# An antibody interface with a DUF2442 domain

The target was a DUF2442 domain-containing protein from the PVC group of bacteria, and the sequence used may represent just one domain of it.

Target sequence: MMHFVKKVEYVNEYKLRLTFENGKVKIFDMEDRLRTAKNMFLPLKDIEFFKKVKCEEGTIVWPNGVDLCPDVLYKCSKDIPKEKKSKTIRKKATAKKPIHKRIPH

The binder was an antibody Fv, beginning from these chains: VH: QVQLVESGPALVKPTQTLTLTCSFSGFSSSIDDINVSWIRQPPGKALEWLALINSLNKKFYSSSLKTRLTISKDTSKSQVVLTMTNMDPVDTATYYCARVRISLLGEYIYPRLWGRGTLVTVSS VL: QPVLTQPPSASGTPGQRVTISCSGSSSNLGNYAISWYQQVPGTAPKLLIYGNSKRPSGVPDRFSGSKSATSASLAISGLQSEDEADYYCAASENGGSGSTVFGGGTKLTVL

In silico complex, binder last:
Amino acid sequence: MMHFVKKVEYVNEYKLRLTFENGKVKIFDMEDRLRTAKNMFLPLKDIEFFKKVKCEEGTIVWPNGVDLCPDVLYKCSKDIPKEKKSKTIRKKATAKKPIHKRIPH
Amino acid sequence: QVQLVESGPALVKPTQTLTLTCSFSGFSSSIDDINVSWIRQPPGKALEWLALINSLNKKFYSSSLKTRLTISKDTSKSQVVLTMTNMDPVDTATYYCARVRISLLGEYIYPRLWGRGTLVTVSS
Amino acid sequence: QPVLTQPPSASGTPGQRVTISCSGSSSNLGNYAISWYQQVPGTAPKLLIYGNSKRPSGVPDRFSGSKSATSASLAISGLQSEDEADYYCAASENGGSGSTVFGGGTKLTVL
């Protein structure tokens, strides 16, 4: 069964957040796979090149045409709760009313 | 949207050298990063792979045609160029360029996105 | 590079399942990844299957691929009239040089 990727985002190190078309969000860690990388795969060890990954046609692709099968991405990634990805956005901090509402100024 | 377009002469005389170009549009990637194959198809016959140039600028050729083929990248024009010497009527075919992917697992290649093709007729 | 042999033709009726084979010349495809292409007459080939059994987004799931040690197969279930086309297998060596070889093609007729 094919589980197509809809979105890819860089997290840190060699970790990617993958959003699949079925709505699941998973973390894919490539560190072990890249440890022995050679030839066309060597550029992926450079973090700035690694960050250039894009979602194309249901999978992820780097600028030099290297890709990974959606099935591998789905099976080998770890699940995360959807609400986790939304939290970092909302802390625009309500500069709340004065911390001491009891202290009118 | 990424597109590939083959360009070249529609008619070539026997013994002449064919030069074909593959142009890219809709790309955000540098021509240096992409992998391109040329494949041909004689009318009514099977697909035949000719050559590949990859993002490391390595070049690969069909073993039966390697003495007649040259593939290169023209970075100033964002084109891949195929040259085939000593054309013969049996080389009449539609010539395709294709963007090639390489899978990290298994380390195999496959043409993913094909151009529309250009027919080259070799005749007196 | 293997020589890939396909039957020159295949046929089926709408709704049926059709299988197109692709056999290696040395009887060993173990070191090769197989891809499959559909070519409607007058058009460029279109990728259906890569990496033996992987289907790109946009290709209907009624197309499937498999590989054994000696051959590869493309299966089309729920056959439709628009599936009438030429079908090609191709092989690329795992960890290989970048060379590709195509099979001879199979003309599929939908009766």
């Amino acid at each position: 069964m094919m589980h197509f990727v809809k979105k890819v985002e860089y997290v840190n190190e060699y970790k990617l957040r993958l959003t699949f078309e079925n709505g699941k969000v998973k973390i894919f860690d490539m560190e072990d796979r890249l440890r022995t990388a050679k030839n066309m795969f060597l550029p992926l060890k450079d973090i700035e090149f690694f960050k250039k990954v894009k979602c194309e046609e249901g999978t992820i692709v780097w600028p030099n045409g290297v890709d990974l099968c959606p099935d591998v991405l789905y099976k080998c990634s770890k699940d995360i709760p959807k609400e986790k990805k939304s939290k970092t956005i909302r802390k625009k901090a309500t500069a709340k009313k004065p911390i001491h509402k009891r202290i009118p100024h | 949207q990424v597109q590939l377009v083959e360009s070249g002469p529609a008619l070539v005389k026997p013994t002449q050298t064919l030069t074909l170009t593959c142009s890219f549009s809709g790309f955000s990637s540098s021509i240096d990063d992409i992998n391109v194959s040329w494949i041909r198809q004689p009318p009514g016959k099977a697909l035949e792979w000719l050559a590949l140039i990859n993002s490391l600028n390595k070049k690969f050729y069909s073993s039966s045609l390697k003495t007649r083929l040259t593939i290169s990248k023209d970075t100033s024009k964002s084109q891949v160029v195929l040259t085939m010497t000593n054309m013969d009527p049996v080389d009449t075919a539609t010539y395709y360029c294709a963007r090639v992917r390489i899978s990290l697992l298994g380390e195999y290649i496959y043409p993913r996105l094909w151009g529309r093709g250009t027919l080259v007729t070799v005749s007196s | 590079q293997p020589v890939l042999t396909q039957p020159p033709s295949a046929s089926g009726t709408p709704g049926q399942r059709v299988t197109i084979s692709c056999s290696g010349s040395s009887s060993n495809l173990g070191n090769y990844a197989i891809s499959w292409y559909q070519q409607v007459p007058g058009t460029a080939p279109k990728l259906l299957i890569y990496g033996n059994s992987k289907r790109p987004s946009g290709v209907p799931d009624r197309f499937s691929g498999s590989k054994s040690a000696t051959s590869a197969s493309l299966a089309i279930s729920g056959l439709q009239s628009e599936d009438e086309a030429d079908y090609y297998c191709a092989a690329s060596e795992n960890g290989g040089s970048g060379s590709t070889v195509f099979g001879g093609g199979t003309k599929l007729t939908v009766l």

Antibody residues carry the prefix H: (heavy) or L: (light) and are numbered sequentially along each chain; target residues have no prefix. The site centred on the strand from Gly65 to Leu68, to which CDR-H3 was hydrogen-bonded backbone to backbone. Around it lay hydrophobic Met40 and Phe41, a loop bearing Pro63 and Asn64, and an acidic patch of Glu56, Glu57 and Asp67.

Nothing here was measured: the structures were predicted, and every effect rests on a computed score for the interface. Each design was built on and compared with the baseline, the best design up to that point.

## CDR-H1 beside Pro63

The first mutation, H:S29T, added a methyl group to a CDR-H1 serine that had no consistent contact with the target. The modelled interface deteriorated, and the serine stayed. Threonine only grazed Pro63, which did not explain the loss.

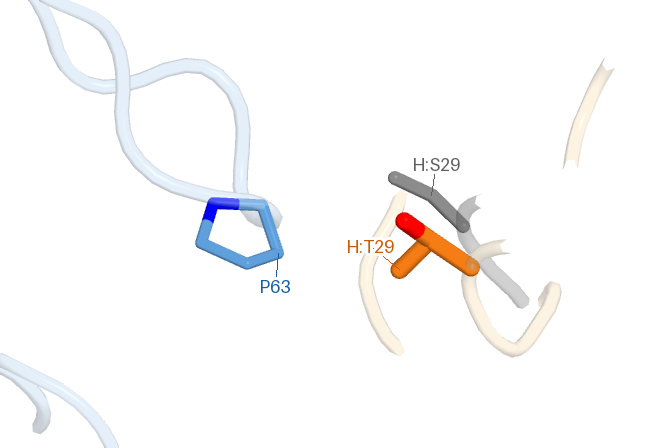
H:S29T near Pro63, with the old side chain in gray, the new one in orange and target residues in blue. Here and below, any dashes link polar atoms that lie close in one sampled model; the text follows the consensus of the predictions, so the two can differ.

H:S29Y gave the same unengaged position a large aromatic side chain. Predicted binding improved, and this design became the baseline. H:Tyr29 packed against Pro63 and hydrogen-bonded to Glu56, while H:Arg99 gained a salt bridge to that glutamate. The ring probably spanned a gap that serine and threonine were too short to fill.

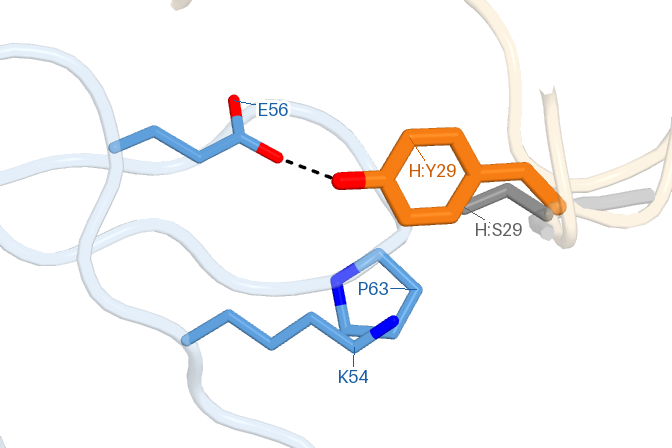
H:S29Y with Lys54, Glu56 and Pro63.

## The central strand and its neighbouring loops

H:I102K and H:L104P were introduced together in CDR-H3. H:Ile102 had packed against Met40, Phe41 and Val66, and H:Leu104 against Phe41 and Leu68. Both made backbone hydrogen bonds to Asp67, and H:Ile102 also to Gly65. The design was far inferior by the score and was discarded. The model could not place it reliably. Lysine would bring charge onto a hydrophobic surface, and proline lacks the amide hydrogen used in strand pairing, so either could have been responsible.

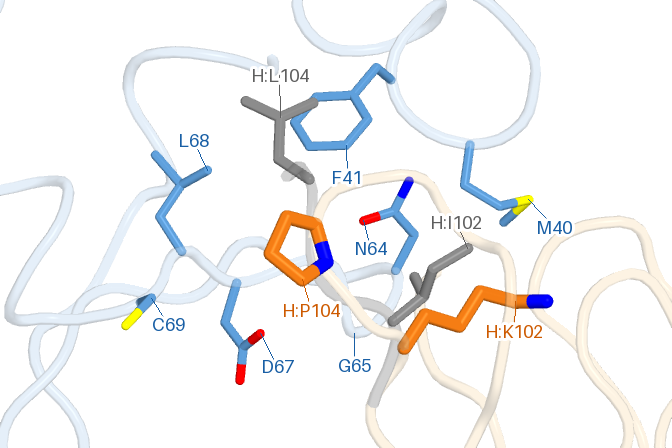
H:I102K and H:L104P with Met40, Phe41 and the stretch around Asp67.

In CDR-H2, H:S55D put a carboxylate on a serine that rested against Met40. Predicted binding was sharply reduced, so the mutation was dropped. The aspartate packed against and hydrogen-bonded to Asn64, and H:Arg99 and H:His-free CDR-H3 neighbour H:Arg101 reached Pro63 and Gly65, respectively. However, neither position 55 nor H:Leu56 now packed on Met40. A charge beside the methionine may have cost more than the new contacts repaid.

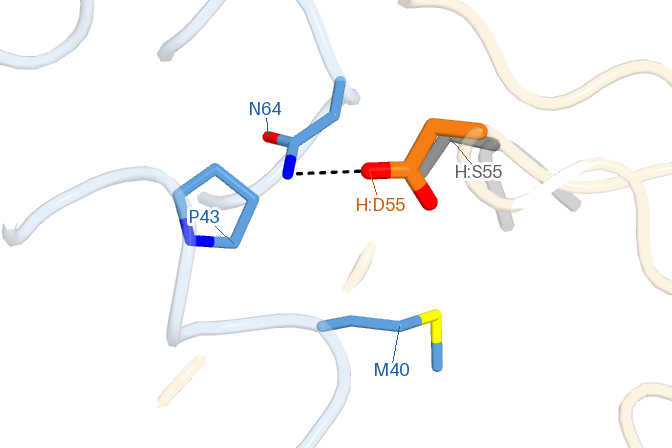
H:S55D with Met40, Pro43 and Asn64.

H:D33E lengthened a CDR-H1 side chain that lay against Pro63, without changing its charge. The modelled interface deteriorated severely, and aspartate was retained. No dependable binding geometry emerged, leaving the cause uncertain, although there may have been no room for another methylene group.

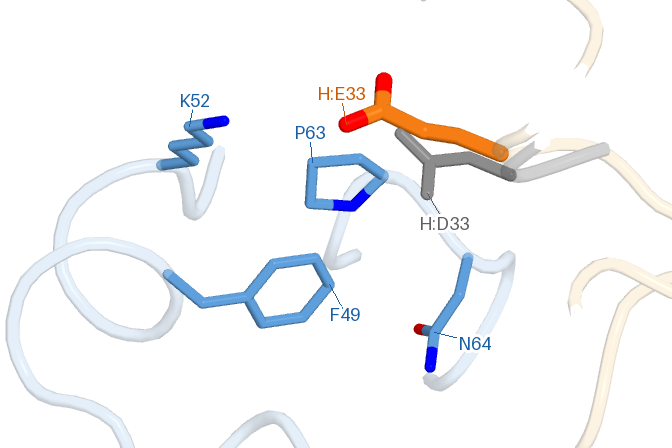
H:D33E with Phe49, Lys52, Pro63 and Asn64.

Another conservative exchange, H:R99K, altered the CDR-H3 arginine that paired with Glu56. This design scored far below the baseline and was set aside. Lysine found no lasting partner, and H:Ile102 lost its packing on Val66. Positive charge alone seemed insufficient; the reach and broad hydrogen-bonding face of the guanidinium group probably mattered.

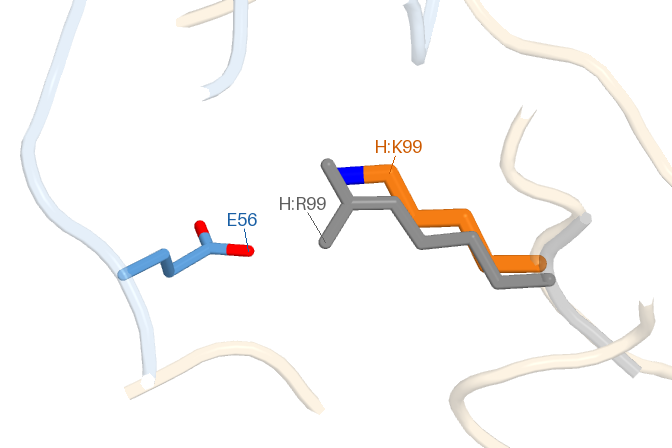
H:R99K with Glu56.

Farther along CDR-H3, H:L105D replaced a leucine that packed on Leu68 and Val72. The modelled interface improved, and the mutation was carried forward. Aspartate kept those contacts and added a hydrogen bond to the backbone of Cys69, while H:Ser103 bonded to Asp67. The position apparently lay at the edge of the hydrophobic surface, where a polar group could find a partner.

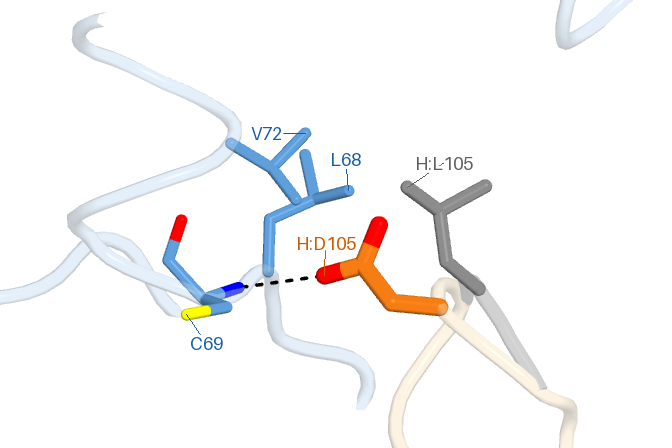
H:L105D with Leu68, Cys69 and Val72.

## The rim of the site

H:N35V removed a CDR-H1 amide that hydrogen-bonded to the backbone of Asn64. Predicted binding was essentially unchanged, and the baseline stood. Valine merely brushed Met40 and Asn64, and the hydrogen bonds from H:Ser103 to Asp67 and from L:Ser57 to Glu57 also disappeared. These bonds evidently added little on balance.

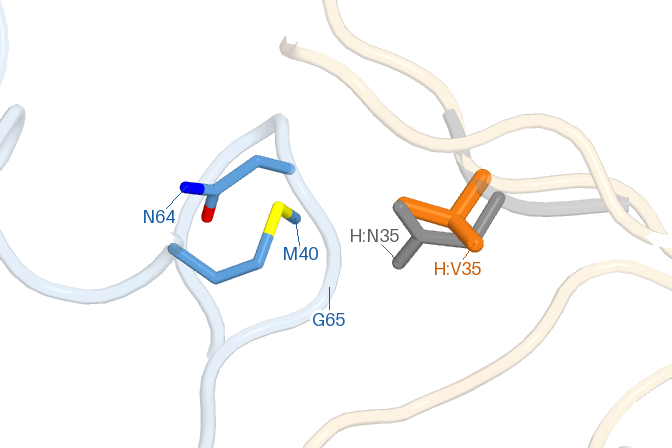
H:N35V with Met40, Asn64 and Gly65.

In CDR-L2, L:P56L exchanged a proline that had only a glancing contact with Phe4. The score hardly moved, so proline remained. Leucine touched Phe4 just as lightly, suggesting that its hydrophobic surface went unused.

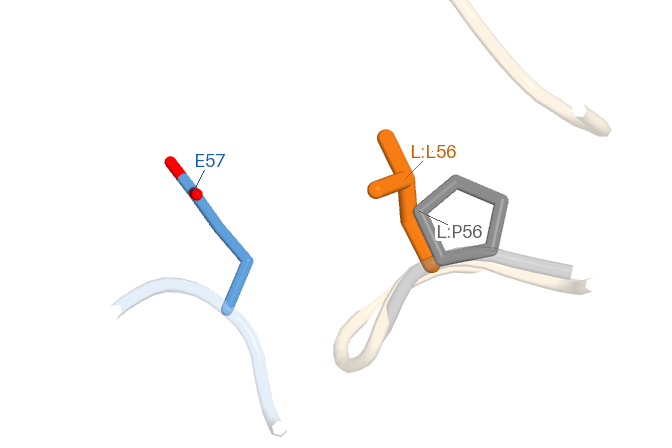
L:P56L with Glu57.

H:S28F placed a ring in CDR-H1 where serine had made faint contact with Lys54. The design was level with the baseline and was not adopted. Phenylalanine made no persistent contact, although neighbouring H:Tyr29 gained a hydrogen bond to the backbone of Lys52. An aromatic ring seemed to help only where it had a surface to lie against.

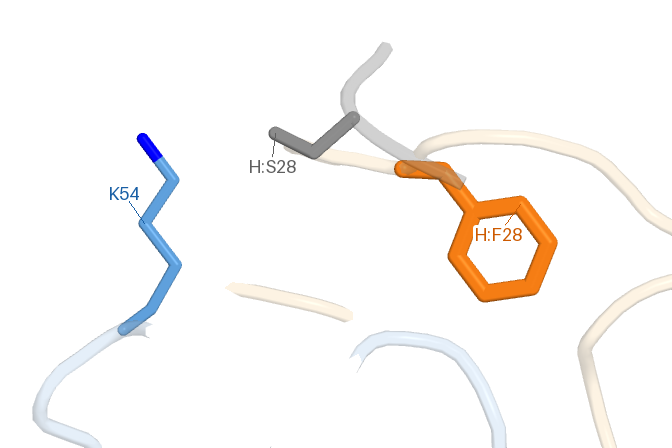
H:S28F with Lys54.

## CDR-H3 around Asp67

H:R101H replaced an arginine that formed salt bridges with Glu56, Glu57 and Asp67. The design was superior by the score and became the baseline. Histidine packed against Val61 and Gly65 and hydrogen-bonded to Asp67. H:Arg112 gained a salt bridge to Asp67 and H:Ser55 packed on Asn64, while H:Ser103 lost its bond to Asp67. With H:Arg99 and H:Arg112 already serving the acidic patch, a compact ring may have been more useful than another positive charge.

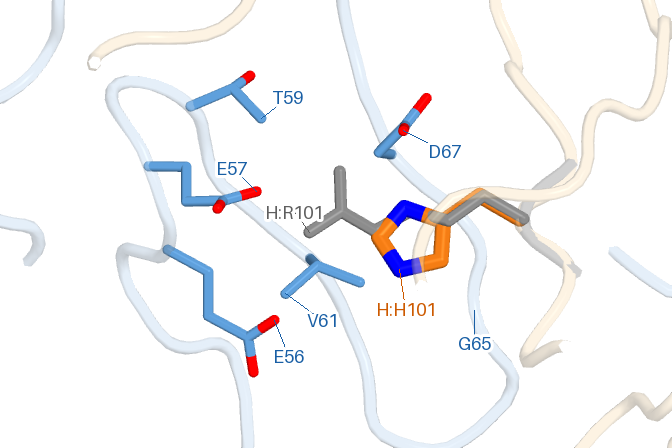
H:R101H with Val61, Gly65 and the acidic Glu56, Glu57 and Asp67.

H:S103N and H:L104F were made together. The serine had only skimmed Phe41 and Asp67, whereas the leucine packed on Phe41 and Leu68 and bonded to Asp67 through its backbone. Predicted binding improved, and both mutations entered the baseline. H:Asn103 hydrogen-bonded to Asp67. H:Phe104 preserved the leucine's contacts and extended to Met30, Arg33, Leu34, Leu44 and Val66. H:Asp105 gave up Leu68 and Cys69 for a salt bridge with Arg33. The new polar contacts and the fuller pocket could each have helped, and this design did not separate them.

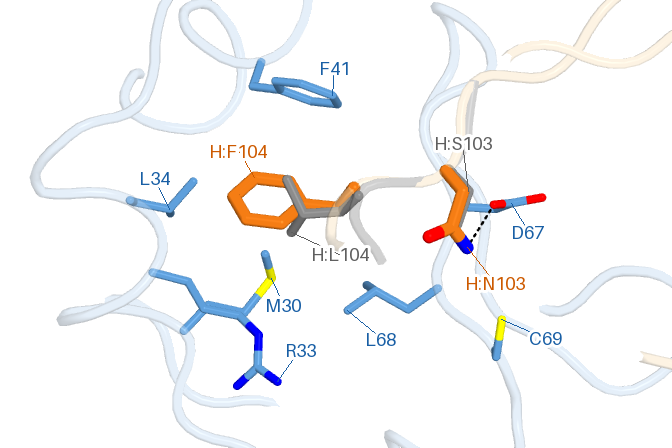
H:S103N and H:L104F with Met30, Arg33, Leu34, Phe41, Asp67, Leu68 and Cys69.

## CDR-H2, CDR-L2 and the acidic patch

H:K58D reversed the charge of a CDR-H2 lysine with no regular target partner. The modelled interface was about as good as before, and lysine was kept. Aspartate was equally unengaged, so the position probably lay too far out for its charge to matter.

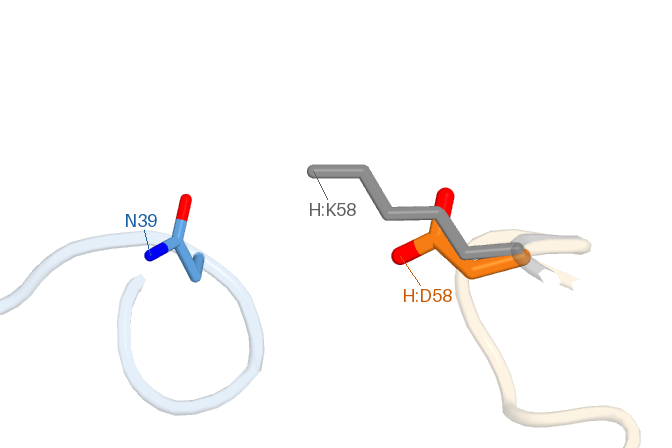
H:K58D with Asn39.

L:P56T tried a small polar residue in place of the proline that grazed Phe4. Predicted binding stayed much the same, leaving the baseline in place. Threonine also only brushed Phe4. H:Asp33 gained packing on Asn64 and L:Ser57 lost its backbone bond to Glu57, with no evident net effect.

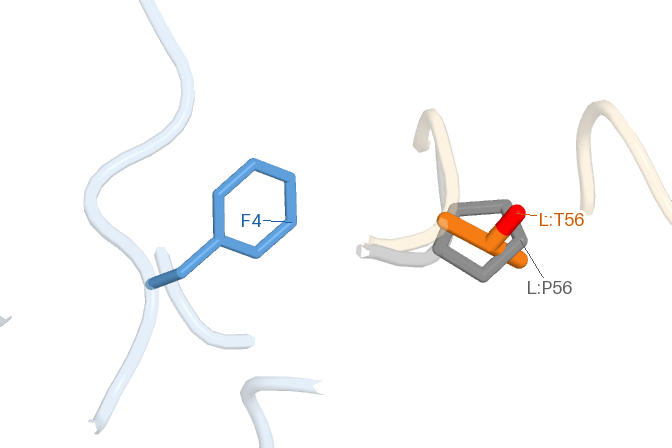
L:P56T with Phe4.

H:H101T was combined with L:P56Y. The histidine had packed on Val61 and Asp67 and hydrogen-bonded to the latter, while the proline lay loosely beside Phe4. The design was inferior by the score, and neither mutation was kept. Threonine retained only the packing on Asp67. Tyrosine lay against Glu57, which lost its salt bridge to H:Arg112 and its backbone bond to L:Ser57. The smaller residue at 101, the bulkier one at 56, or both may have caused the decline.

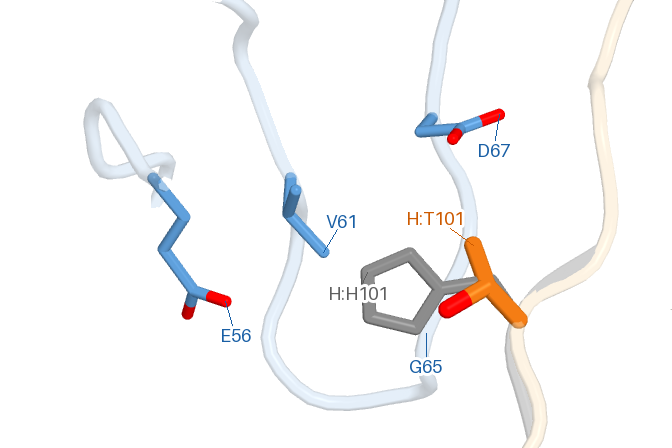
H:H101T with Glu56, Val61, Gly65 and Asp67.

## The aromatic contacts

H:Y29F removed the hydroxyl from a tyrosine that packed on Lys54 and Pro63 and hydrogen-bonded to Glu56. Predicted binding was effectively unchanged, and tyrosine stayed. Phenylalanine kept the packing without the hydrogen bond, while H:Asp33 gained contact with Asn64 and H:His101 with Gly65. The ring, more than the hydroxyl, therefore seemed to account for the earlier gain here.

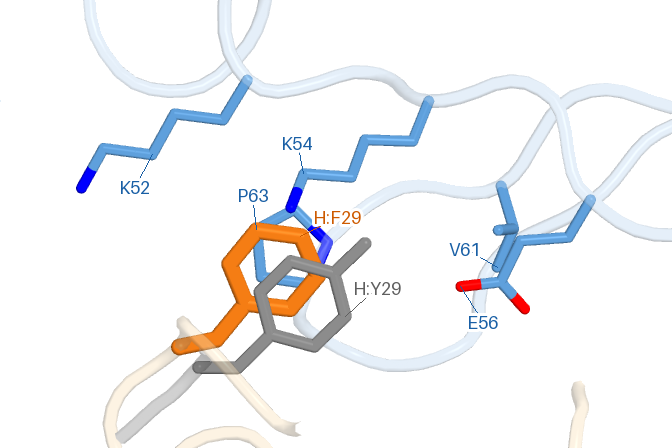
H:Y29F with Lys52, Lys54, Glu56, Val61 and Pro63.

H:F104I put a branched aliphatic residue into the pocket where phenylalanine touched Met30, Arg33, Leu34, Phe41, Leu44, Val66 and Leu68. The design scored about the same and did not displace the baseline. Isoleucine packed only on Arg33, Phe41 and Leu68 but retained the backbone bond to Asp67. The ring's wider reach thus appeared dispensable, hinting that H:Asn103 or the Arg33 salt bridge had contributed to the earlier joint improvement.

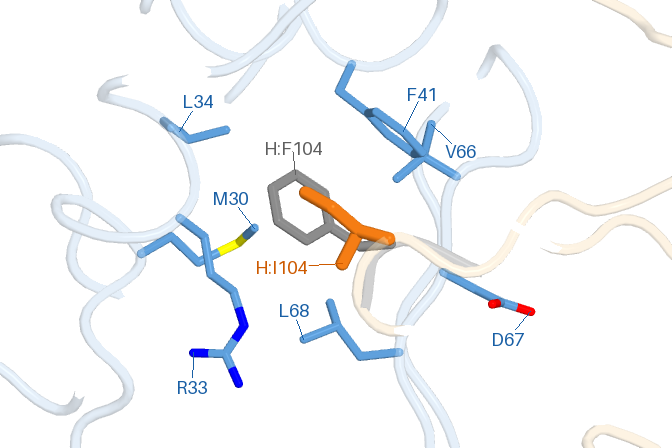
H:F104I with Met30, Arg33, Leu34, Phe41, Val66, Asp67 and Leu68.

## What the target favored

The best design carried H:S29Y, H:R101H, H:S103N, H:L104F and H:L105D. Its interface was confidently predicted and far superior to the starting one by the score.

Final sequences: VH: QVQLVESGPALVKPTQTLTLTCSFSGFSYSIDDINVSWIRQPPGKALEWLALINSLNKKFYSSSLKTRLTISKDTSKSQVVLTMTNMDPVDTATYYCARVHINFDGEYIYPRLWGRGTLVTVSS VL: QPVLTQPPSASGTPGQRVTISCSGSSSNLGNYAISWYQQVPGTAPKLLIYGNSKRPSGVPDRFSGSKSATSASLAISGLQSEDEADYYCAASENGGSGSTVFGGGTKLTVL

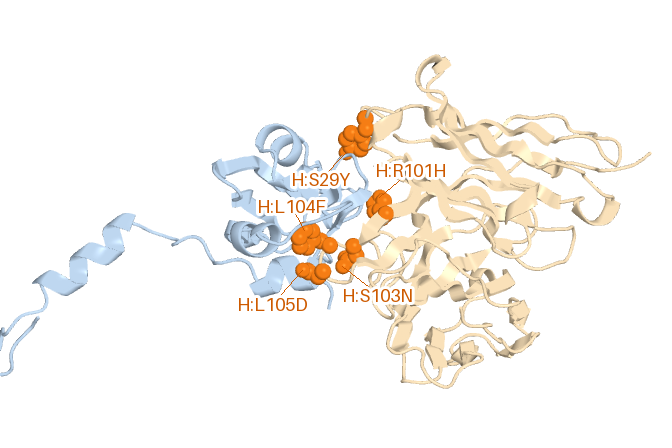
The final complex, with the target in pale blue, the binder in pale orange and side chains differing from the start as orange spheres.

The predictions favored a CDR-H3 paired with the target backbone at Gly65 and Asp67, with hydrophobic side chains at H:102 and H:104 covering the surface around Phe41. Phenylalanine and isoleucine served about equally at H:104. Around this core, they favored arginine at H:99 for Glu56, histidine at H:101 against Val61 and Asp67, and aspartate at H:105, which finally paired with Arg33. Asparagine at H:103 supplied another bond to Asp67, though it was never tested alone. Beside Pro63, the preference was for an aromatic ring at H:29 and the short aspartate at H:33.

The changes to avoid, by the same predictions, were lysine at H:102 combined with proline at H:104, aspartate at H:55 beside Met40, threonine at H:29, and threonine at H:101 combined with tyrosine at L:56. Even the charge-preserving H:D33E and H:R99K were costly. Single mutations at H:28, H:35, H:58 and L:56 made little difference, so the modelled interface gained most from a close fit along CDR-H3 and against Pro63.